# Shaping a minibinder against a Clostridiaceae N-acetyltransferase

The target was an N-acetyltransferase from Clostridiaceae, or possibly one domain of it. Its binding site combined helices, strands and loops, with aromatic and aliphatic side chains set among charged ones.

Target sequence: MSIKLRNVNKDDCRLLYNWVNDEQVRKSSFKTKKIVYDEHKNWFEEKLNSNNTKIFILEESKQNIGQIRIEIDGSSALIDYSIDKKYRGKGYGIKIIEIIEKEIKKKLPQISTLEAIVKLNNIISQRCFEKNNYNKYLENKYVLYKKEIS

Starting binder, 64 residues: MKKAKSDKDEKRMEKIAKEHAKKYGKTKKAAEELAKLLLKKFPGVSPAAIYYVVWDELGVDFLF

Modelled complex:
């Protein structure tokens, strides 16, 4: 079995749409309303053409497990991830965060800081960042996770 | 447990965001410009925290 990140391509638009509109994903997001496909399509095309956004698919044995997206600002990258419903509770959240750190260190060495914001009630995601040794900073309405990677 | 950011910086960013929204509105473009302003003015604050302030004050999901 092999586990890897692959670059997203234009044929992944519907896959990402279905994932982002999953009920648990919407509930875990700061914007909870379901997303209309045309909004998603326009967003996806914009992000594919952006130099400051990288979107990856976690693949294991040719199965699409989840997505992780980074938004780059200077030397910092903001992480957003989600796991396909049928693969949740199996450690893939911890794994995808681990793998993106390795990918960034190898291919984007100018990035020195990884960050994420997680809702206070999203204990599962909080633990995924904590298992990856992110530093936890409590804010009023969210948790900030931050890791210096070089 | 560590505190994420100073309450003083948070209050300053909120005030600036409210003034910016009053002058330029709460559009996606206004949110993008506010984020740029705050990133420049508060270089010691994590970008993630700045993006949250913009979302919280303007109600616009511009980042994603």
């Amino acid at each position: 079995m092999s586990i890897k990140l692959r670059n997203v391509n234009k044929d992944d638009c519907r896959l990402l749409y279905n994932w982002v509109n999953d009920e648990q994903v919407r509930k875990s997001s700061f914007k909870t309303k379901k997303i209309v496909y045309d909004e998603h399509k326009n967003w996806f095309e914009e992000k594919l053409n952006s130099n400051n956004t990288k979107i990856f698919i976690l693949e294991e044995s040719k199965q699409n497990i989840g997505q992780i997206r980074i938004e780059i600002d200077g030397s910092s990258a903001l992480i957003d991830y989600s796991i396909d419903k049928k693969y949740r509770g199996k450690g893939y959240g911890i794994k995808i965060i681990e793998i993106i750190e390795k990918e960034i260190k190898k291919k984007l060495p100018q990035i020195s800081t990884l960050e994420a914001i997680v809702k206070l009630n999203n204990i599962i995601s909080q633990r995924c960042f904590e298992k990856n040794n992110y530093n936890k900073y409590l804010e009023n309405k969210y948790v900030l996770y931050k890791k210096e990677i070089s | 447990m560590k505190k994420a950011k100073s309450d003083k910086d948070e209050k300053r960013m909120e005030k600036i965001a409210k003034e910016h929204a009053k002058k330029y509105g709460k559009t996606k473009k206004a949110a993008e410009e506010l984020a740029k302003l705050l990133l420049k003015k508060f270089p010691g604050v994590s970008p993630a925290a700045i993006y949250y302030v913009v979302w919280d004050e303007l109600g616009v999901d511009f980042l994603f």

All structures and binding effects described here were computed, and none was measured. Each variant was built from, and compared with, the best design up to that point, called the reference.

## L63F/F64Y

With L63F/F64Y in place, predicted binding rose, and the variant became the reference. In the binder's C-terminal loop, F64 had made a backbone hydrogen bond to target W43, whereas Y64 nestled among target V20, I35, H40 and W43. Position 63 went from marginal contact to resting against target E71 and L78, with a backbone hydrogen bond to R69. This comparison alone could not credit either swap.

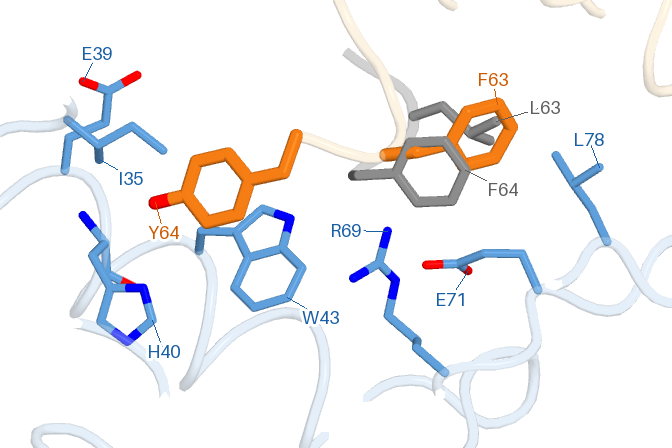
L63F/F64Y near target H40, W43, E71 and L78, with the old binder laid onto the new pose, old side chains gray, new ones orange and target residues blue. Here and below, any dashes link polar atoms that lie close in one sampled model; the text goes by what most predictions agree on, which may be fewer bonds.

## K5R

Against the target, the K5R variant was predicted to perform on par with the reference, so K5 stayed. In the binder's N-terminal loop, lysine had formed a salt bridge with target E139 and a hydrogen bond to Y142. Arginine only grazed them, although a new hydrogen bond from binder E10 to target N140 may have compensated.

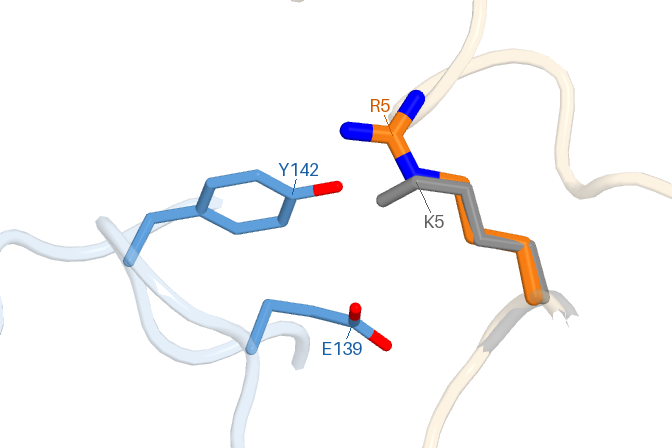
K5R beside target E139 and Y142.

## A4R/Y64V

Had A4R/Y64V been adopted, the target would have been held more weakly, according to the prediction. Binder A4 had lain against target E139, hydrogen bonding through the backbone, and Y64 had occupied the patch around target W43. The variant could not be placed reliably, so its contacts offered no explanation. Neither swap was kept.

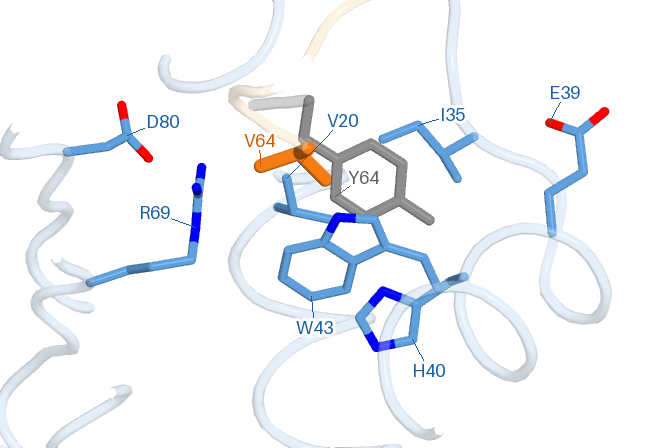
Y64V among target V20, I35, H40 and W43.

## A4K

The A4K variant performed worse than the reference in predicted binding and was dropped. Lysine gave up alanine's packing and backbone hydrogen bond with target E139, merely skimming E139 and N140, while binder L39 gained contact with target D73. A small side chain probably let the binder's loop lie closer to the target's.

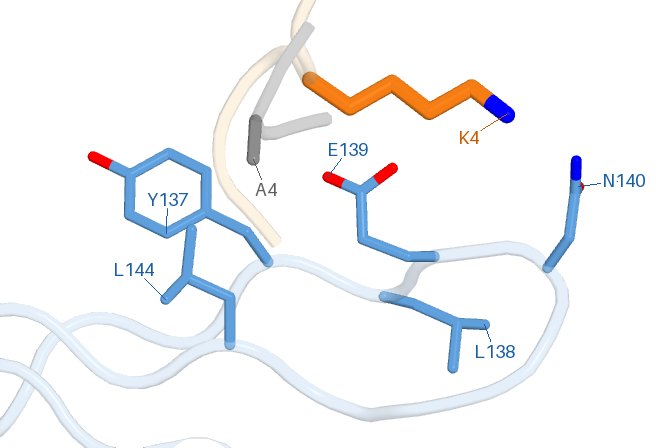
A4K near target Y137, L138, E139 and N140.

## P47Y

P47Y on the binder left computed binding flat against the reference. Proline, in helix 3, had only brushed target D73, S76 and E115. Tyrosine lay against target D73, S76 and L78 and made a backbone hydrogen bond to E115. Binder A48 and Y51 also gained packing, but S46 lost its hydrogen bond to target E115, and binder D61 left target K31. Gains and losses may have cancelled, and P47 remained.

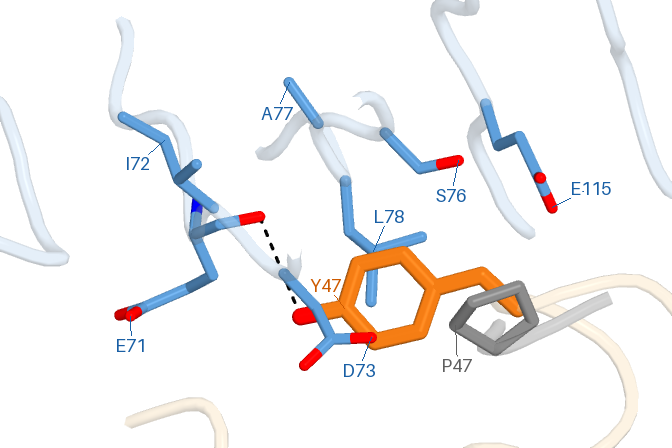
P47Y beside target D73, S76, L78 and E115.

## E10Q/F63E

E10Q/F63E appeared to impair modelled binding and was set aside. Binder E10, in helix 1, had sat near the similarly charged target E139, and binder F63 against target E71 and L78. No dependable arrangement emerged for the variant. Glutamate at 63 might have repelled target E71, but the swaps were not tested separately.

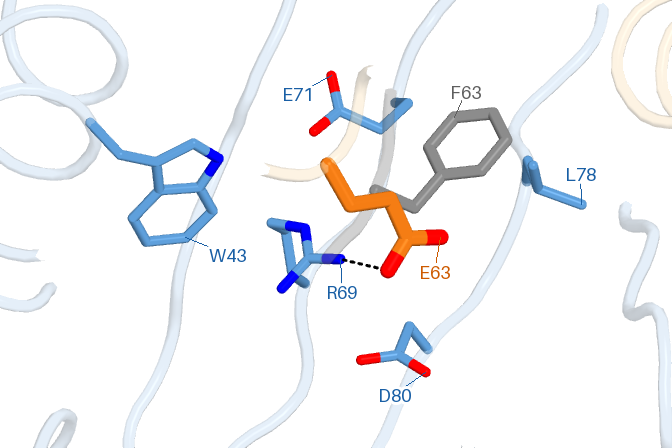
F63E near target R69, E71, L78 and D80.

## M1L

With M1L in place, predicted binding stayed level, and M1 was retained. The binder's first residue had lacked a consistent partner in the reference. Leucine met target L138, and binder F63 reached target I117, but this extra hydrophobic contact brought no evident benefit.

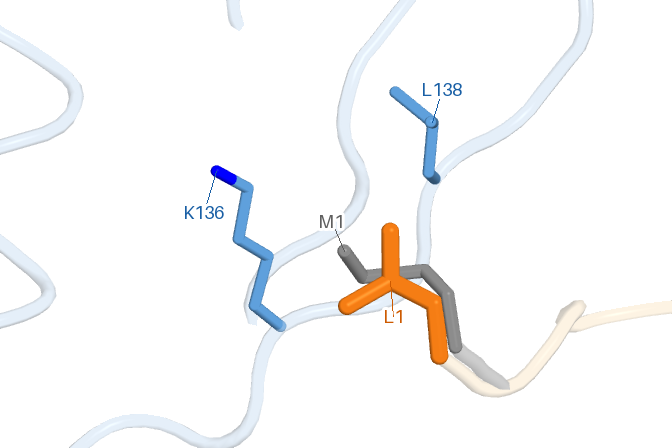
M1L beside target K136 and L138.

## D61I

The D61I variant was computed to bind about as well as the reference and was not kept. Both side chains leaned on target K31 from the binder's C-terminal loop, suggesting that a negative charge was not essential there. Binder F63 also lost its backbone hydrogen bond to target R69.

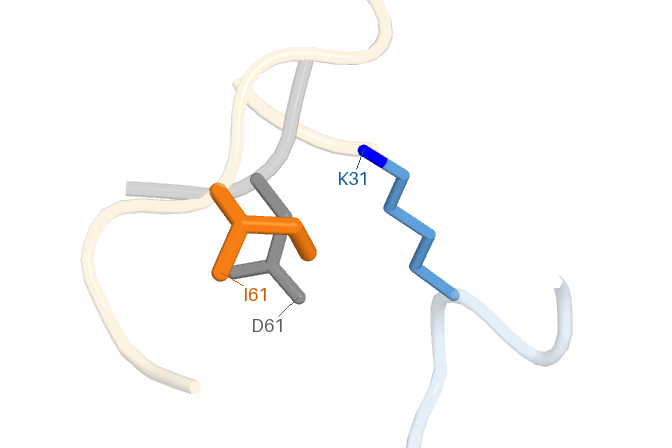
D61I next to target K31.

## K2R

Had K2R been adopted, the expected hold on the target would have been equally tight. Lysine and arginine both rested on target Y137 and kept a hydrogen bond to L138. That bond joined backbone to backbone, which may explain the tolerance for a similar side chain. K2 stayed.

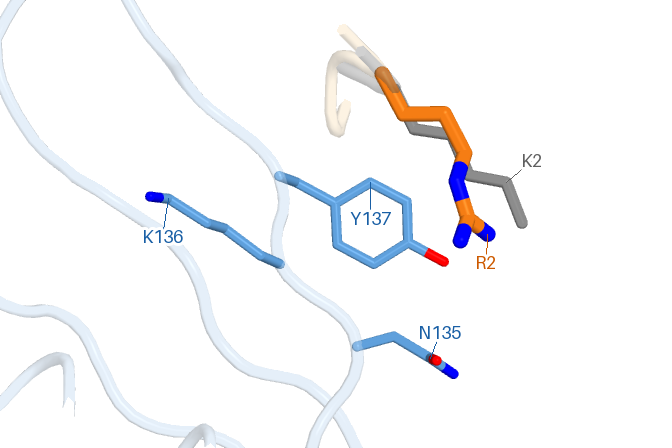
K2R near target N135, K136 and Y137.

## F63L

Against the target, the F63L variant performed better in the prediction and became the reference. Leucine gave up the ring's packing against target L78, kept its contacts with E71 and R69, and added a backbone hydrogen bond to W43. Binder Y51 now covered target L78. The smaller residue perhaps let the tail settle more comfortably. Because this restored the original L63, it also isolated F64Y as the source of the earlier gain.

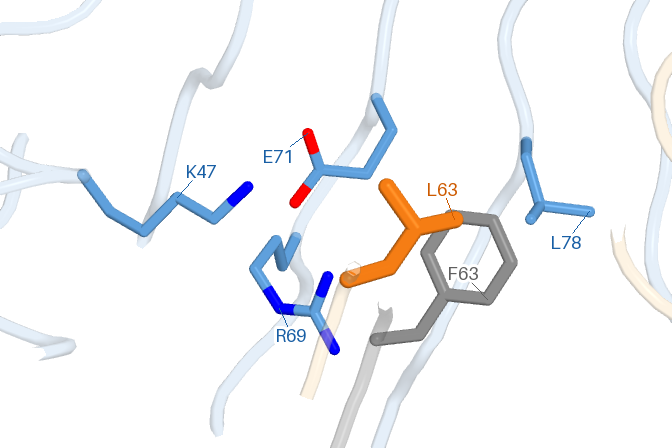
F63L among target K47, R69, E71 and L78.

## Y52M

Y52M on the binder brought predicted binding down, so Y52 stayed. From helix 3, tyrosine had contacted target F30, I117, K141 and Y142, and methionine reached all but K141. Binder D56 lost its salt bridge to that lysine, and L63 its contact with target E71, although binder Y51 gained a hydrogen bond to target D73. The broad, rigid ring probably spanned this surface better than a flexible chain.

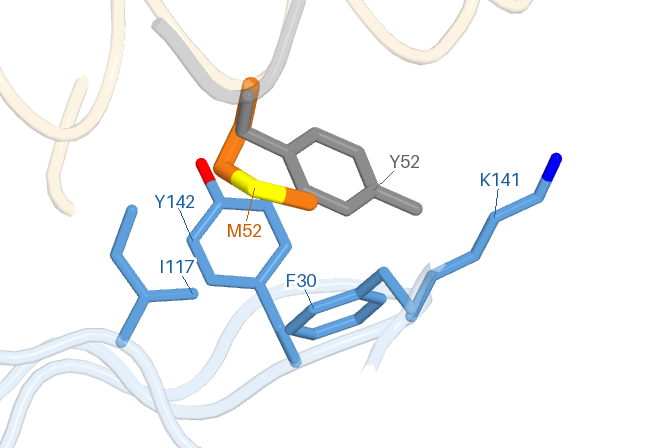
Y52M among target F30, I117, K141 and Y142.

## F62Q/Y64V

F62Q/Y64V appeared to weaken computed binding and was discarded. Binder position 62 made only glancing contacts before and after. Y64 had fitted against target V20, I35 and W43 and, in this reference, hydrogen bonded to H40, while valine scarcely reached W43 and K47. Binder L63 also slipped off target E71. Valine was plausibly too short, though F62Q may have contributed.

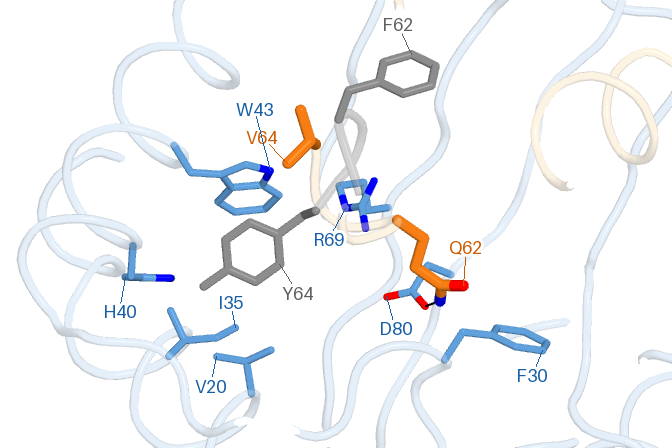
F62Q/Y64V near target V20, F30, I35, H40 and W43.

## Y64R

With Y64R in place, modelled binding rose, and the swap was carried forward. Arginine preserved tyrosine's packing against target V20, I35 and W43 and its hydrogen bond to H40. It added a backbone hydrogen bond to target W43, while binder L63 lost its own to target R69. Like tyrosine, arginine offers a long nonpolar stretch ending in a polar group, and its flexibility may have allowed a better backbone fit.

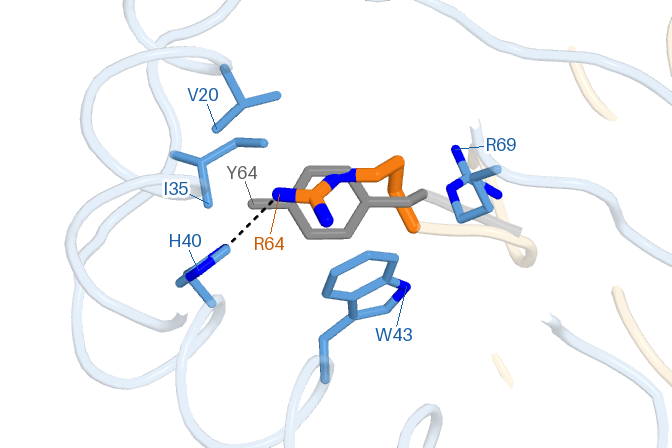
Y64R among target V20, I35, H40 and W43.

## K5V

The K5V variant was predicted to outperform the reference and replaced it. Valine surrendered lysine's salt bridge to target E139 and hydrogen bond to Y142. However, binder A4 gained contact with target Y137, and binder E10 hydrogen bonded to target N140 and no longer crowded E139. Binder A48 lost contact with target L144. K5R had produced the same N140 bond without benefit, so eased charge repulsion or closer loop packing seemed likelier explanations.

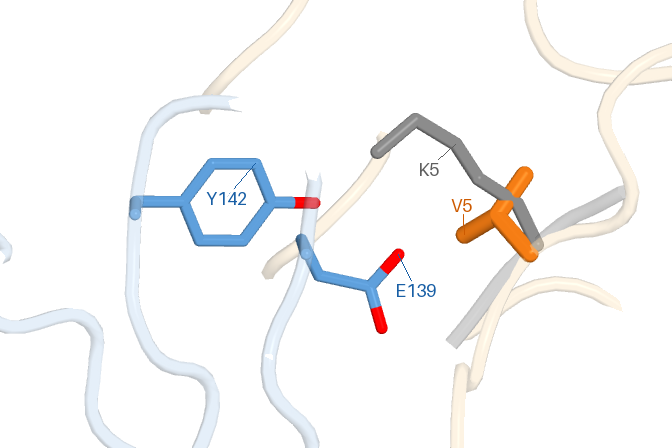
K5V beside target E139 and Y142.

## S46P/W55L

With S46P/W55L, the target was expected to be held more tightly, and both swaps entered the reference. Just before binder helix 3, proline traded serine's hydrogen bonds to target E115 and K146 for nonpolar contact with L144. Within the helix, leucine kept tryptophan's contact with target F30 but not with L78 or I117. Binder A48 shifted from target I117 to L144, and binder Y51 took up target I117. The helix may have seated better, but neither swap was tested alone.

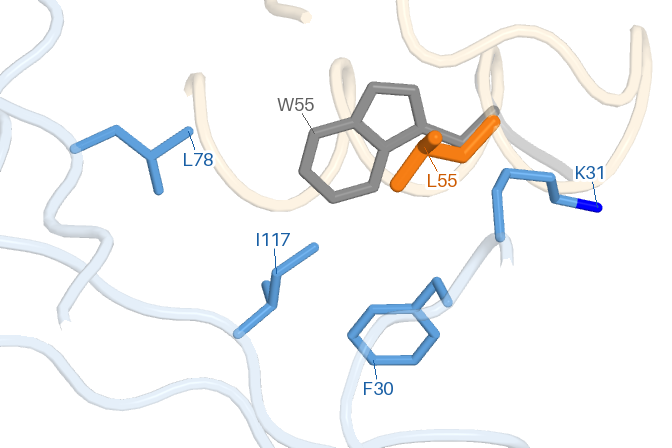
W55L near target F30, K31, L78 and I117.

## Y52I

The Y52I variant performed worse than the reference in computed binding and was not kept. Like methionine, isoleucine retained target F30, I117 and Y142 but missed K141. Binder A48 replaced Y51 against target I117, and binder R64 gained contact with target V20. Again, hydrophobicity alone seemed unable to substitute for tyrosine's reach.

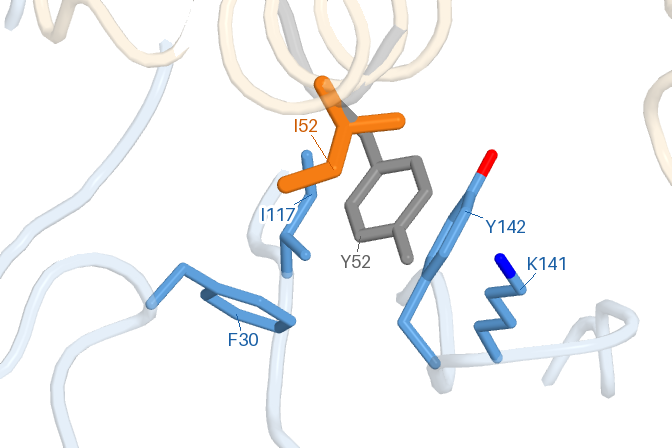
Y52I among target F30, I117, K141 and Y142.

## P46R/R64F

P46R/R64F on the binder sent predicted binding far below the reference, and both swaps were dropped. Binder R46 exchanged proline's contact with target L144 for a hydrogen bond to S76 and a salt bridge with E115, but put its positive charge beside target K146. Binder F64 lost arginine's hydrogen bond to target H40 and its close fit against I35 and W43. Binder Y51 also left target I117. Either swap, or both, could have caused the fall.

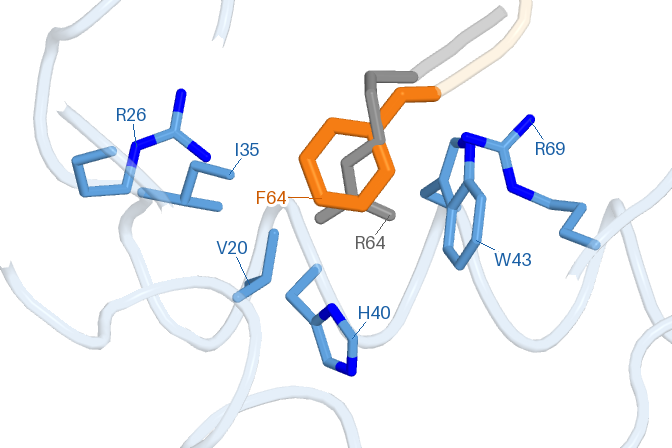
R64F near target V20, I35, H40, W43 and R69.

## The final design: K5V/S46P/W55L/F64R

The best design was the reference reached with S46P/W55L. It was predicted to bind far better than the starting binder, with a confidently modelled interface.

Final sequence: MKKAVSDKDEKRMEKIAKEHAKKYGKTKKAAEELAKLLLKKFPGVPPAAIYYVVLDELGVDFLR

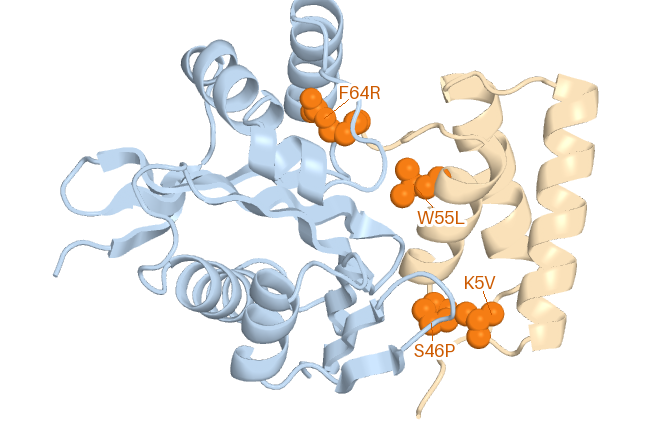
The whole final complex, with the target pale blue, the binder pale orange and side chains that differ from the start as orange spheres.

## What this target wants from a binder

The predictions favored a largely nonpolar face along binder helix 3. Tyrosine at 52 spanned target F30, I117, K141 and Y142, supported by binder A48 and Y51 and a salt bridge from D56 to target K141. Binder P46 and L55 were favored as a pair.

At the binder's C-terminus, the models preferred leucine at 63 and a long side chain with a polar tip at 64, arginine ahead of tyrosine, to lie along target I35 and W43 and hydrogen bond to H40. At the N-terminus, they favored alanine at 4 and valine at 5, in a loop held by backbone hydrogen bonds to target L138 and E139.

The choices to avoid, by these predictions, were lysine at binder position 4 and methionine or isoleucine at 52, and phenylalanine was a weaker option at 64. Arginine at 4 or 46, glutamate at 63 and valine at 64 also deserved caution, although each was seen only alongside another swap.